The surface covered by this 87-residue minibinder consisted of largely nonpolar helical faces and an adjoining proline-rich loop on a TetR/AcrR family transcriptional regulator from Actinomycetes. All structures and binding effects described here were computed, and none was measured.

Target sequence: MSPEASPDRRAALKTRHRQAIVDAAAALMEERSGTDFTVDELAERADLSRRTVFNHFSSVDEVVTKVCGDALNAVVETLAAVPPNGDGTEGSMMEEVAAAFRSTDLVTPLAYLTRMLGGPTEDPSPRQALMIIRVFTEVSNRLLAAMLRRRPDADKLAVHLLVGSVAGGVAVLYQHWAAETGAVDTPDSRRVWARHLEQLIGAVRDGHGAESAPPSHTKPPRLMA

Starting binder: GPLENLLAAAPALSSEAILELFELVNGANFILNRPKASEKTLRAVVDYLAREVSKEFPPDSEARKSAQRLIDAMNRYVDEKAREARQ

The two are predicted to dock like this:
């Protein structure tokens, strides 16, 4: 006779197993400075059967994507905690997103991502490339969901465009930051990141302002060449 | 940018379709624009996008047709980049 666990206890067990797999993958990634491990090694580390691992994840790559996405998730959590700023227009939503990015340490997870999946200035393998795409897509989707949740009456296309512009801009900054700094976490690389982030925020703010009929006497911040 | 090009090419798309295509393309541009990405890797990325389009959009929908035109353009970009690398 199978255990007579209540639905709540069964859900809690599944959650614990899923977290154990994620934690095991993160540990293996750190030990190997990369993603070269098997489902069998993952199952052994998590102290779970191979079948239990496959109940939660279809592949090692899916687990890796989860680990890396979670490393970047702090910006999503920070956005959820930002006090509402203004009336929900594109301008006020931009300031909320800017506040989240300014107050989130992105250098630590971007340096981590570089070590685990390869840097943005390198030639990635097909496997690395697909994992990178999945990680950033997942984080973008989480950011979008968080913004839509906090602004349920906002124009959905406007929210998509804002989140997409910021996410795309961060991808560009990551490439430039990595090229300039080697994507290592140092005081100098953090200063470079902060400068680039302010350039992005200014550029996105100007682009939204420029798309409306800007006042002839007002000069919004310009994109840096 | 990729979003502006997508919006210009597919004005009849729903907000959900625009989102899915934009996020896929935006993520893929992380790789497609790298100066040193090999043809093998670029083709893998375009193949991945084609598979995701097939999962998200029904055959014969306007969304699918617009997404396919984008995929075809990306394949042409990869073809050109590969040809330049061999010269």
């Amino acid at each position: 006779m199978s255990p007579e666990a209540s639905p709540d206890r069964r859900a809690a067990l599944k959650t614990r197993h899923r977290q154990a797999i994620v934690d095991a993958a993160a540990a293996l990634m750190e030990e190997r400075s990369g993603t070269d491990f098997t489902v069998d090694e993952l199952a052994e580390r998590a102290d779970l059967s191979r079948r239990t691992v496959f109940n939660h994840f279809s592949s090692v790559d899916e687990v890796v994507t989860k680990v890396c996405g979670d490393a970047l998730n702090a910006v999503v959590e920070t956005l959820a905690a930002v006090p509402p700023n203004g009336d929900g227009t594109e301008g006020s939503m931009m300031e909320e997103v800017a506040a989240a990015f300014r107050s989130t340490d992105l250098v630590t997870p971007l340096a981590y991502l570089t070590r685990m999946l390869g840097g943005p200035t390198e030639d990635p393998s097909p496997r690395q490339a697909l994992m990178i795409i999945r990680v950033f897509t997942e984080v973008s989707n989480r950011l979008l969901a968080a913004m839509l949740r906090r602004r349920p009456d906002a124009d959905k296309l406007a929210v998509h465009l804002l989140v997409g512009s910021v996410a795309g801009g961060v991808a560009v900054l990551y490439q430039h930051w990595a090229a300039e700094t080697g994507a290592v976490d140092t005081p100098d690389s953090r200063r470079v990141w902060a400068r680039h982030l302010e350039q992005l925020i200014g550029a996105v703010r100007d682009g939204h302002g420029a798309e409306s009929a800007p006042p002839s006497h007002t000069k919004p911040p310009r994109l840096m060449a | 940018g990729p979003l502006e090009n997508l919006l210009a090419a597919a004005p009849a798309l729903s907000s959900e379709a625009i989102l899915e295509l934009f996020e896929l393309v935006n993520g893929a541009n992380f790789i497609l624009n790298r100066p040193k990405a090999s043809e093998k890797t670029l083709r893998a990325v375009v193949d991945y996008l084609a598979r995701e389009v097939s999962k998200e959009f029904p055959p014969d929908s306007e969304a699918r047709k617009s997404a396919q035109r984008l995929i075809d353009a990306m394949n042409r970009y990869v073809d050109e980049k590969a040809r330049e690398a061999r010269q």

Each design was made from the template, meaning the best binder so far, and compared with it. Residues belong to the binder unless marked as the target's.

## Design 1

Alanine 28 was changed to methionine, isoleucine 31 to phenylalanine and valine 45 to tryptophan. All three had met target Ile133, Ala28 only faintly, and Ile31 also touched target Ala129 and Ile132. In this model, the changes appeared to leave binding far worse. No reliable pose emerged, perhaps because larger side chains overcrowded this patch.

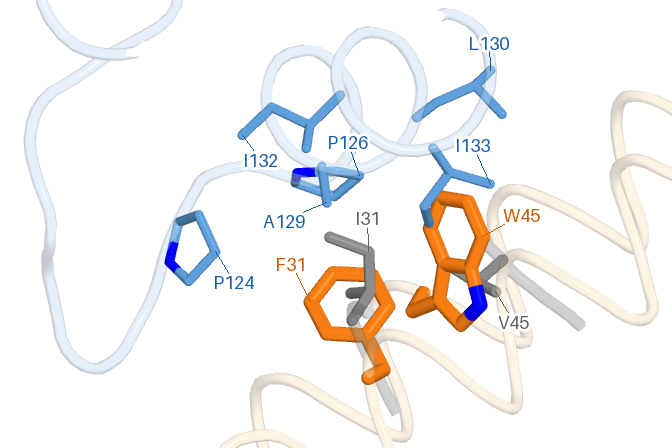
Isoleucine 31 to phenylalanine and valine 45 to tryptophan near target Ile133, with old side chains gray, new ones orange and target residues blue. In every panel, a dashed line is a polar contact in that particular model; the description keeps to bonds found in a majority of the models.

## Design 2

Leucine 3 was changed to lysine, glutamate 23 to aspartate and valine 45 to lysine. Leu3 had no lasting contact, Glu23 hydrogen-bonded to target Ser140, and Val45 lay against target Ile133. The predicted verdict was strongly unfavorable, and the binder could not be placed with confidence. Charge beside nonpolar target Ile133 was a plausible cause, though not tested alone.

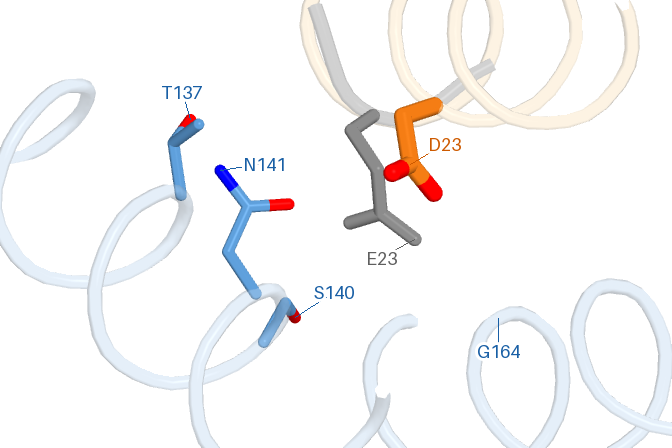
Glutamate 23 to aspartate, overlaid on the template's pose near target Ser140.

## Design 3

Lysine 36, in a loop that grazed target Thr121 and Asp123, was changed to tyrosine. Predicted binding was greatly weakened. The ring rested on target Pro120 and Thr121, Phe22 gained contacts, and Tyr48 lost target Ile133. These contacts did not explain so large a decline.

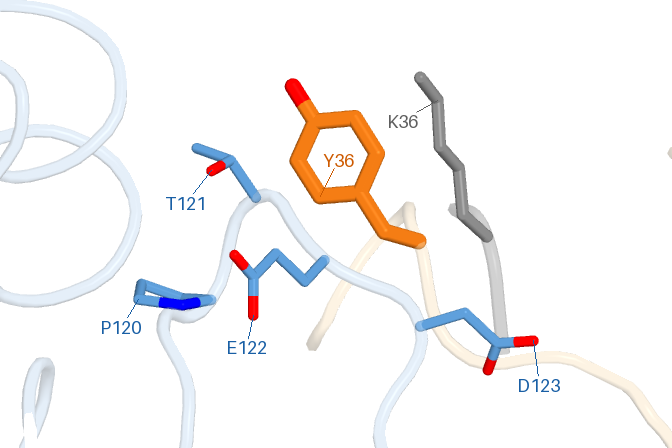
Lysine 36 to tyrosine beside target Pro120 through Asp123.

## Design 4

Isoleucine 31 was changed to glutamine, threonine 41 to valine and arginine 51 to isoleucine. Ile31 had occupied the target's Ile133 patch, Thr41 hydrogen-bonded to the backbone of target Pro124, and Arg51 brushed target Leu130. Computed affinity came out far behind the template's, with no dependable pose. Valine lacks threonine's hydroxyl and glutamine brings polarity to a nonpolar patch, so either could have contributed.

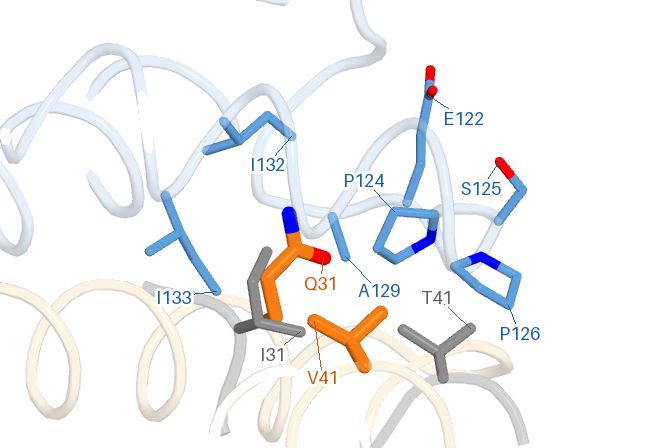
Isoleucine 31 to glutamine and threonine 41 to valine, overlaid on the template's pose near target Pro124 and Ile133.

## Design 5

Alanine 12, a loop residue without lasting target contact, was changed to glycine. With glycine in place, the target was predicted to be engaged better, and this design became the template. Gly12 made no steady contact either; its backbone freedom may have eased the turn between the binder's first two helices.

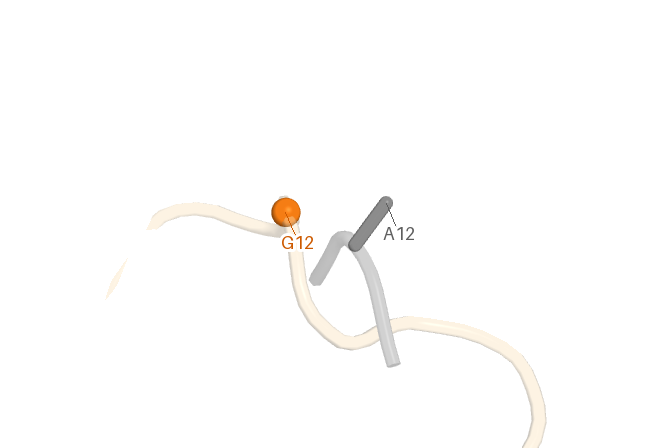
Alanine 12 to glycine, with no target residue near enough to draw.

## Design 6

Glutamate 23 in helix 2, now resting against target Asn141, was changed to proline. The swap gave a stronger predicted binder and was carried forward. Pro23 touched target Thr137 and Asn141, Leu19 gained target Lys156 and a backbone hydrogen bond to target His160, and Phe30 reached target Pro120. Proline usually strains a helix, but its compact ring may have allowed closer seating here.

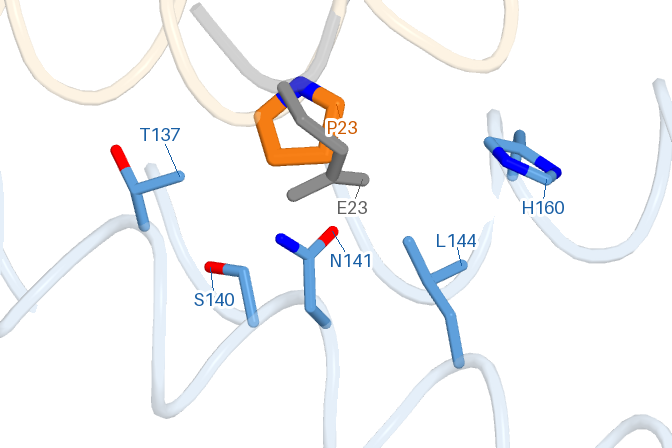
Glutamate 23 to proline near target Thr137, Ser140 and Asn141.

## Design 7

Tyrosine 48 in helix 3, which spanned target Leu130, Ile133 and Arg134, was changed to glutamine. In the model, this appeared to worsen binding. Gln48 retained only target Leu130, the binder shifted, and Asn26 lost its hydrogen bond to the backbone of target Gly164. The broad aromatic ring had probably steadied the pose.

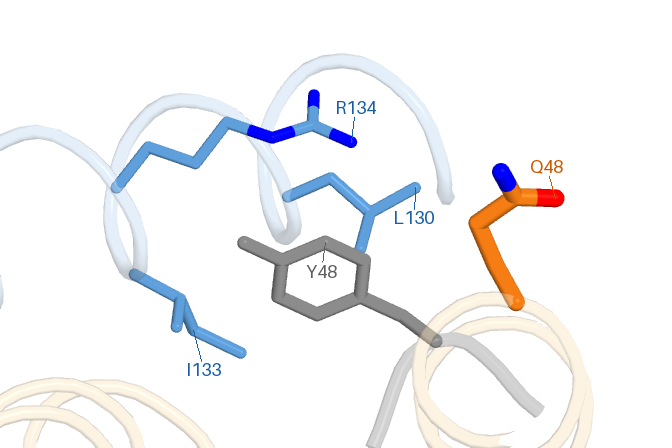
Tyrosine 48 to glutamine beside target Leu130, Ile133 and Arg134.

## Design 8

Asparagine 29 in helix 2, without a regular target partner, was changed to arginine. The computed verdict was neutral. Arg29 found no partner either, which probably explained the tolerance, while neighboring Phe30 traded some contacts for others.

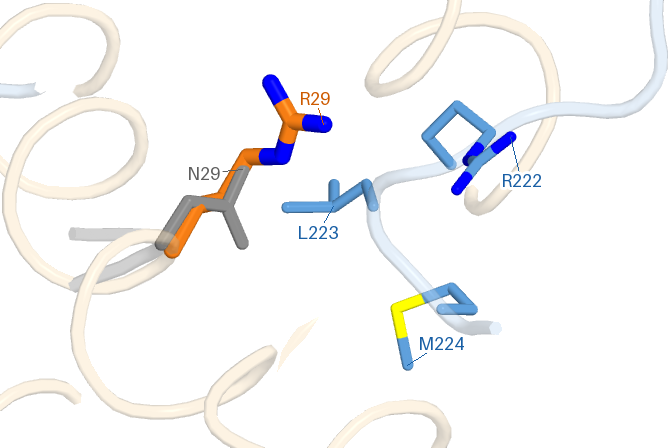
Asparagine 29 to arginine near target Arg222, Leu223 and Met224.

## Design 9

Valine 25 was changed to isoleucine, asparagine 29 to leucine and lysine 40 to glutamate. Only Lys40 had a steady contact, with target Pro126. Predicted binding was essentially unchanged. The pose moved, but Glu40 kept that contact, suggesting that the sign of the charge mattered little; Ile25 and Leu29 stayed unengaged.

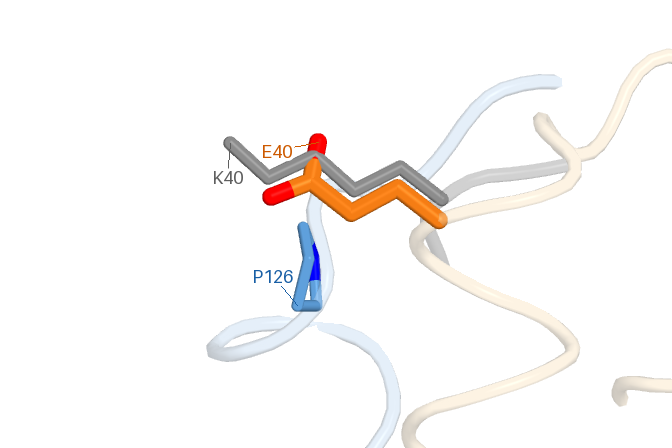
Lysine 40 to glutamate beside target Pro126.

## Design 10

Tyrosine 48, lying across target Leu130, Ile133 and Arg134, was changed to alanine. Modelled affinity fell far behind the template's. Ala48 reached only target Leu130, and Leu19 lost its hydrogen bond to target His160. As with glutamine, reduced coverage of the target helix was the likely cost.

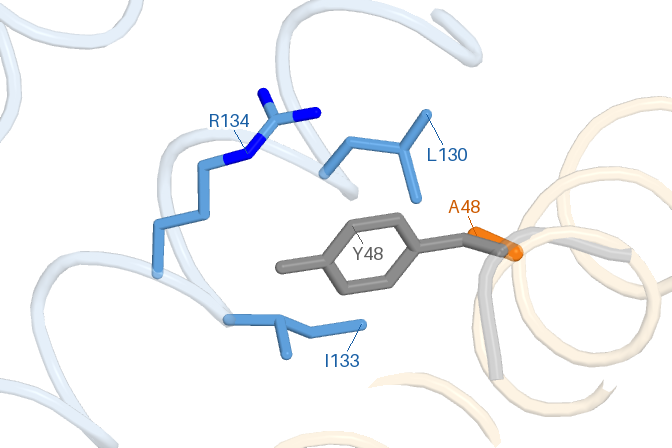
Tyrosine 48 to alanine beside target Leu130, Ile133 and Arg134.

## Design 11

Leucine 19 was changed to glutamine, phenylalanine 22 to leucine and methionine 74 to arginine. Leu19 had touched target Lys156 and His160, Phe22 met target His160, Leu161 and Gly164, and Met74 had no steady partner. The target was predicted to be engaged about as well as before. Leu22 still covered target Leu161 and Gly164, and Gln19 kept the backbone hydrogen bond to target His160, which presumably depended little on the side chain.

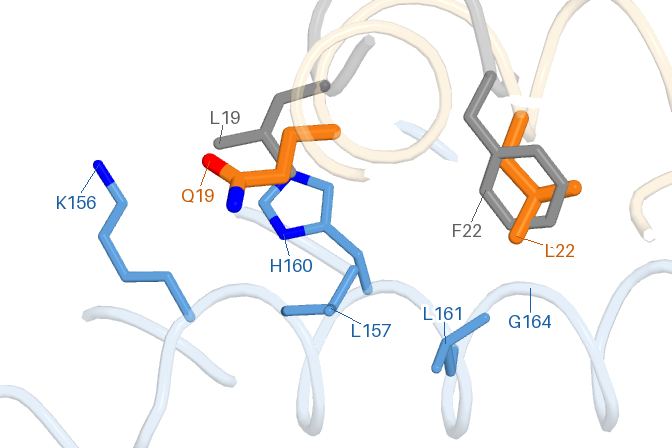
Leucine 19 to glutamine and phenylalanine 22 to leucine near target His160 and Leu161.

## Design 12

Alanine 10 was changed to lysine, leucine 24 to methionine and arginine 34 to asparagine. Ala10 had no lasting contact, Leu24 grazed target Ile133 and Thr137, and loop residue Arg34 touched target Pro120 and hydrogen-bonded to the backbone of target Gly119. Together the swaps gave a stronger predicted binder, which became the template.

Asn34 hydrogen-bonded to the backbone of target Pro120 and Glu122, Lys10 skimmed target Lys219 through Arg222, and Met24 remained peripheral. In helix 1, Leu3, Leu6 and Leu7 gained target Leu173, Val172 and Leu200, respectively. Both the short amide's fit to the target loop and this nonpolar packing may have helped, but no change could be credited alone.

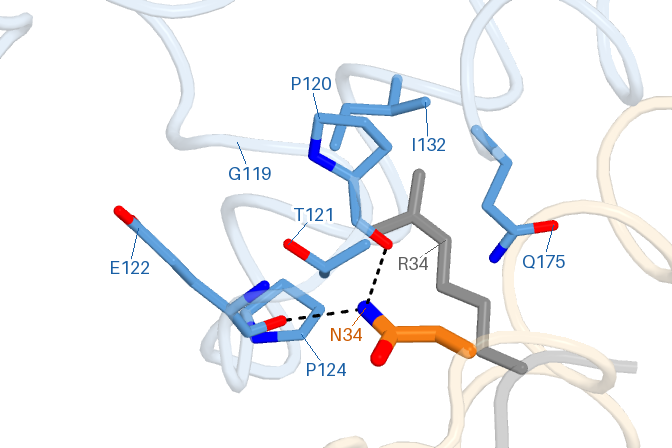
Arginine 34 to asparagine near target Gly119, Pro120 and Glu122.

## Design 13

Proline 2, without steady target contact at the start of helix 1, was changed to alanine. Modelled binding appeared no better or worse. Ala2 also stayed unengaged, and Leu3's loss of target Leu173 seemed to cost little.

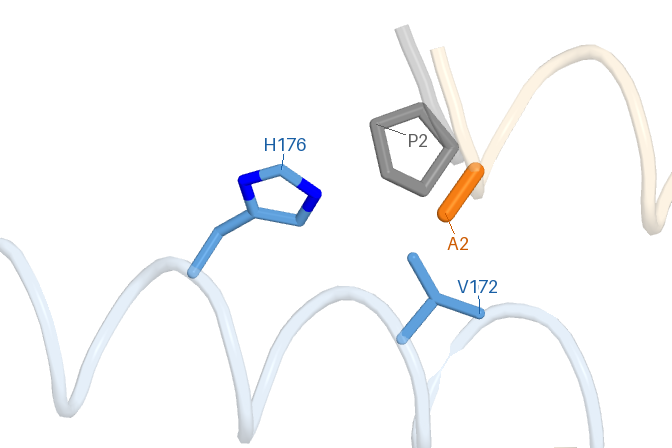
Proline 2 to alanine near target Val172 and His176.

## Design 14

Phenylalanine 22 was changed to tyrosine, asparagine 29 to leucine and alanine 73 to serine. Phe22 had covered target Leu161 and Gly164, while the others brushed target Leu223. The predicted verdict was neutral. Tyr22 preserved the ring's contacts, and the faint ones that disappeared were apparently dispensable.

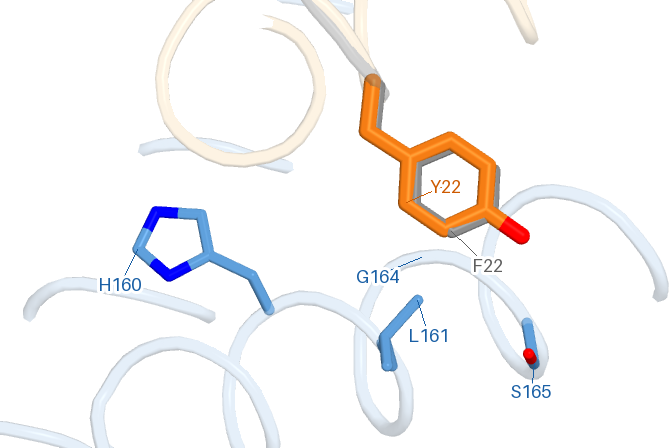
Phenylalanine 22 to tyrosine beside target Leu161 and Gly164.

## Design 15

Leucine 3 was changed to tyrosine, asparagine 34 to threonine and lysine 36 to histidine. Leu3 had touched target Val172 and Leu173, while Asn34 and Lys36 held the target loop from Pro120 to Glu122. Computed binding was about unchanged. Tyr3 added packing and a hydrogen bond to target His196, Thr34 exchanged the backbone bonds for one to target Gln175, and His36 nearly lost contact. Gains and losses may have cancelled.

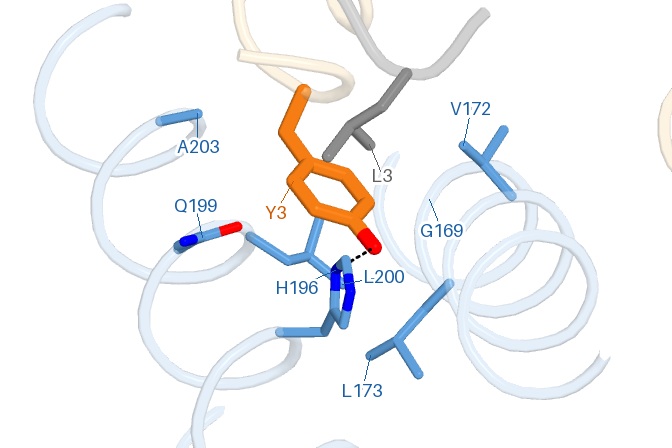
Leucine 3 to tyrosine near target Val172, Leu173 and His196.

## Design 16

Asparagine 29, in light contact with target Leu223, was changed to tryptophan. Predicted affinity came out behind the template's. Trp29 settled against that leucine, but the binder shifted and helix 1 lost contacts with target Val172, Leu173 and Leu200. Since arginine and leucine had been tolerated here, rigid bulk was the likely difficulty.

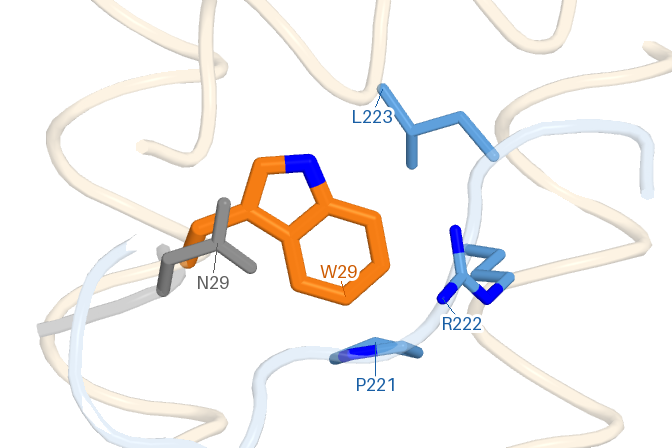
Asparagine 29 to tryptophan near target Pro221 through Leu223.

## Design 17

Lysine 40 in helix 3, against target Pro126, was changed to glutamate, this time alone. With glutamate in place, modelled binding roughly matched the template's. Glu40 kept the contact, probably through its methylene groups, although the pose moved and helix 1 lost the same contacts as in design 16.

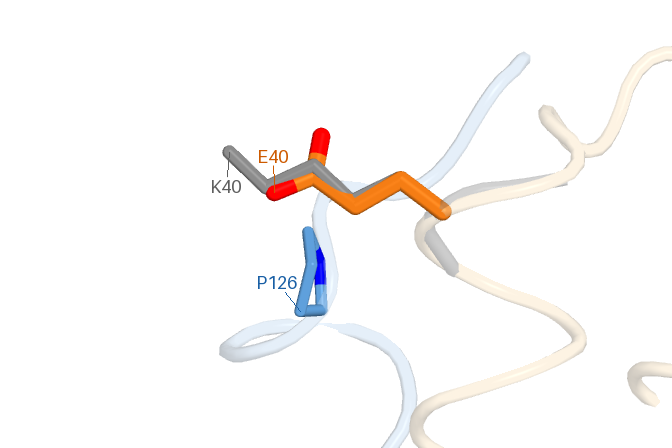
Lysine 40 to glutamate beside target Pro126.

## Design 18

Lysine 40, still against target Pro126 in the template, was changed to isoleucine. The swap left a weaker predicted binder. Ile40 scarcely reached the proline, and helix 1 again lost contacts. Glutamate had shared those losses without penalty, so isoleucine's shorter, branched shape was the likelier cause.

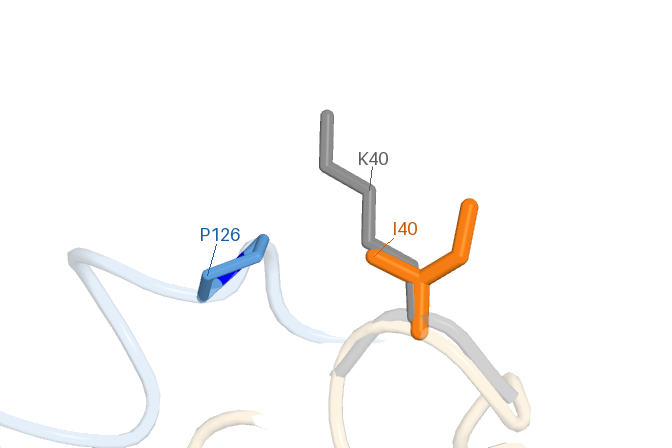
Lysine 40 to isoleucine beside target Pro126.

## What the predictions favored

Design 12 was the best overall, with a confidently modelled interface and far better predicted binding than the start. It carried alanine 10 to lysine, alanine 12 to glycine, glutamate 23 to proline, leucine 24 to methionine and arginine 34 to asparagine.

Final binder: GPLENLLAAKPGLSSEAILELFPMVNGANFILNNPKASEKTLRAVVDYLAREVSKEFPPDSEARKSAQRLIDAMNRYVDEKAREARQ

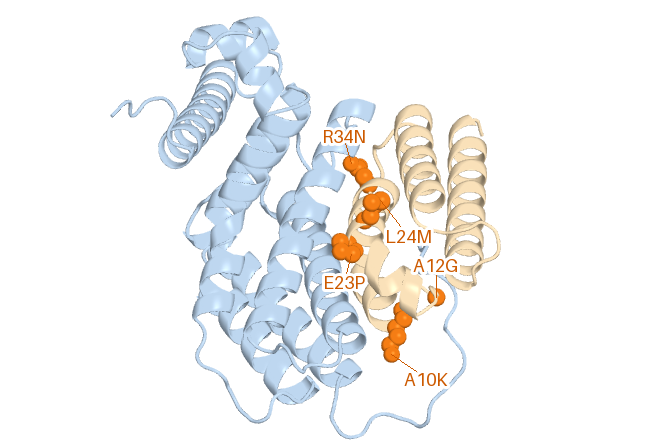
The final complex, with the target pale blue, the binder pale orange and the changed side chains as orange spheres.

The predictions favored a nonpolar center: Ile31 and Val45 against target Ile133, a broad ring at 48 across target Leu130 and Ile133, and Phe30 among target Ile132, Ala171 and Tyr174. Helix 1 leucines extended this surface, and position 22 accepted phenylalanine, leucine or tyrosine. Short polar side chains at 26, 34 and 41 hydrogen-bonded to the target's backbone. Glycine at 12 and proline at 23 each helped individually, whereas Lys10, Met24 and Asn34 were supported only as a group. Position 40 suited a long, flexible side chain of either charge.

The predictions disfavored shrinking Tyr48, and placing tyrosine at 36, tryptophan at 29 or isoleucine at 40. They also argued against added bulk or polarity at 31 and 45, although that evidence came only from combined changes.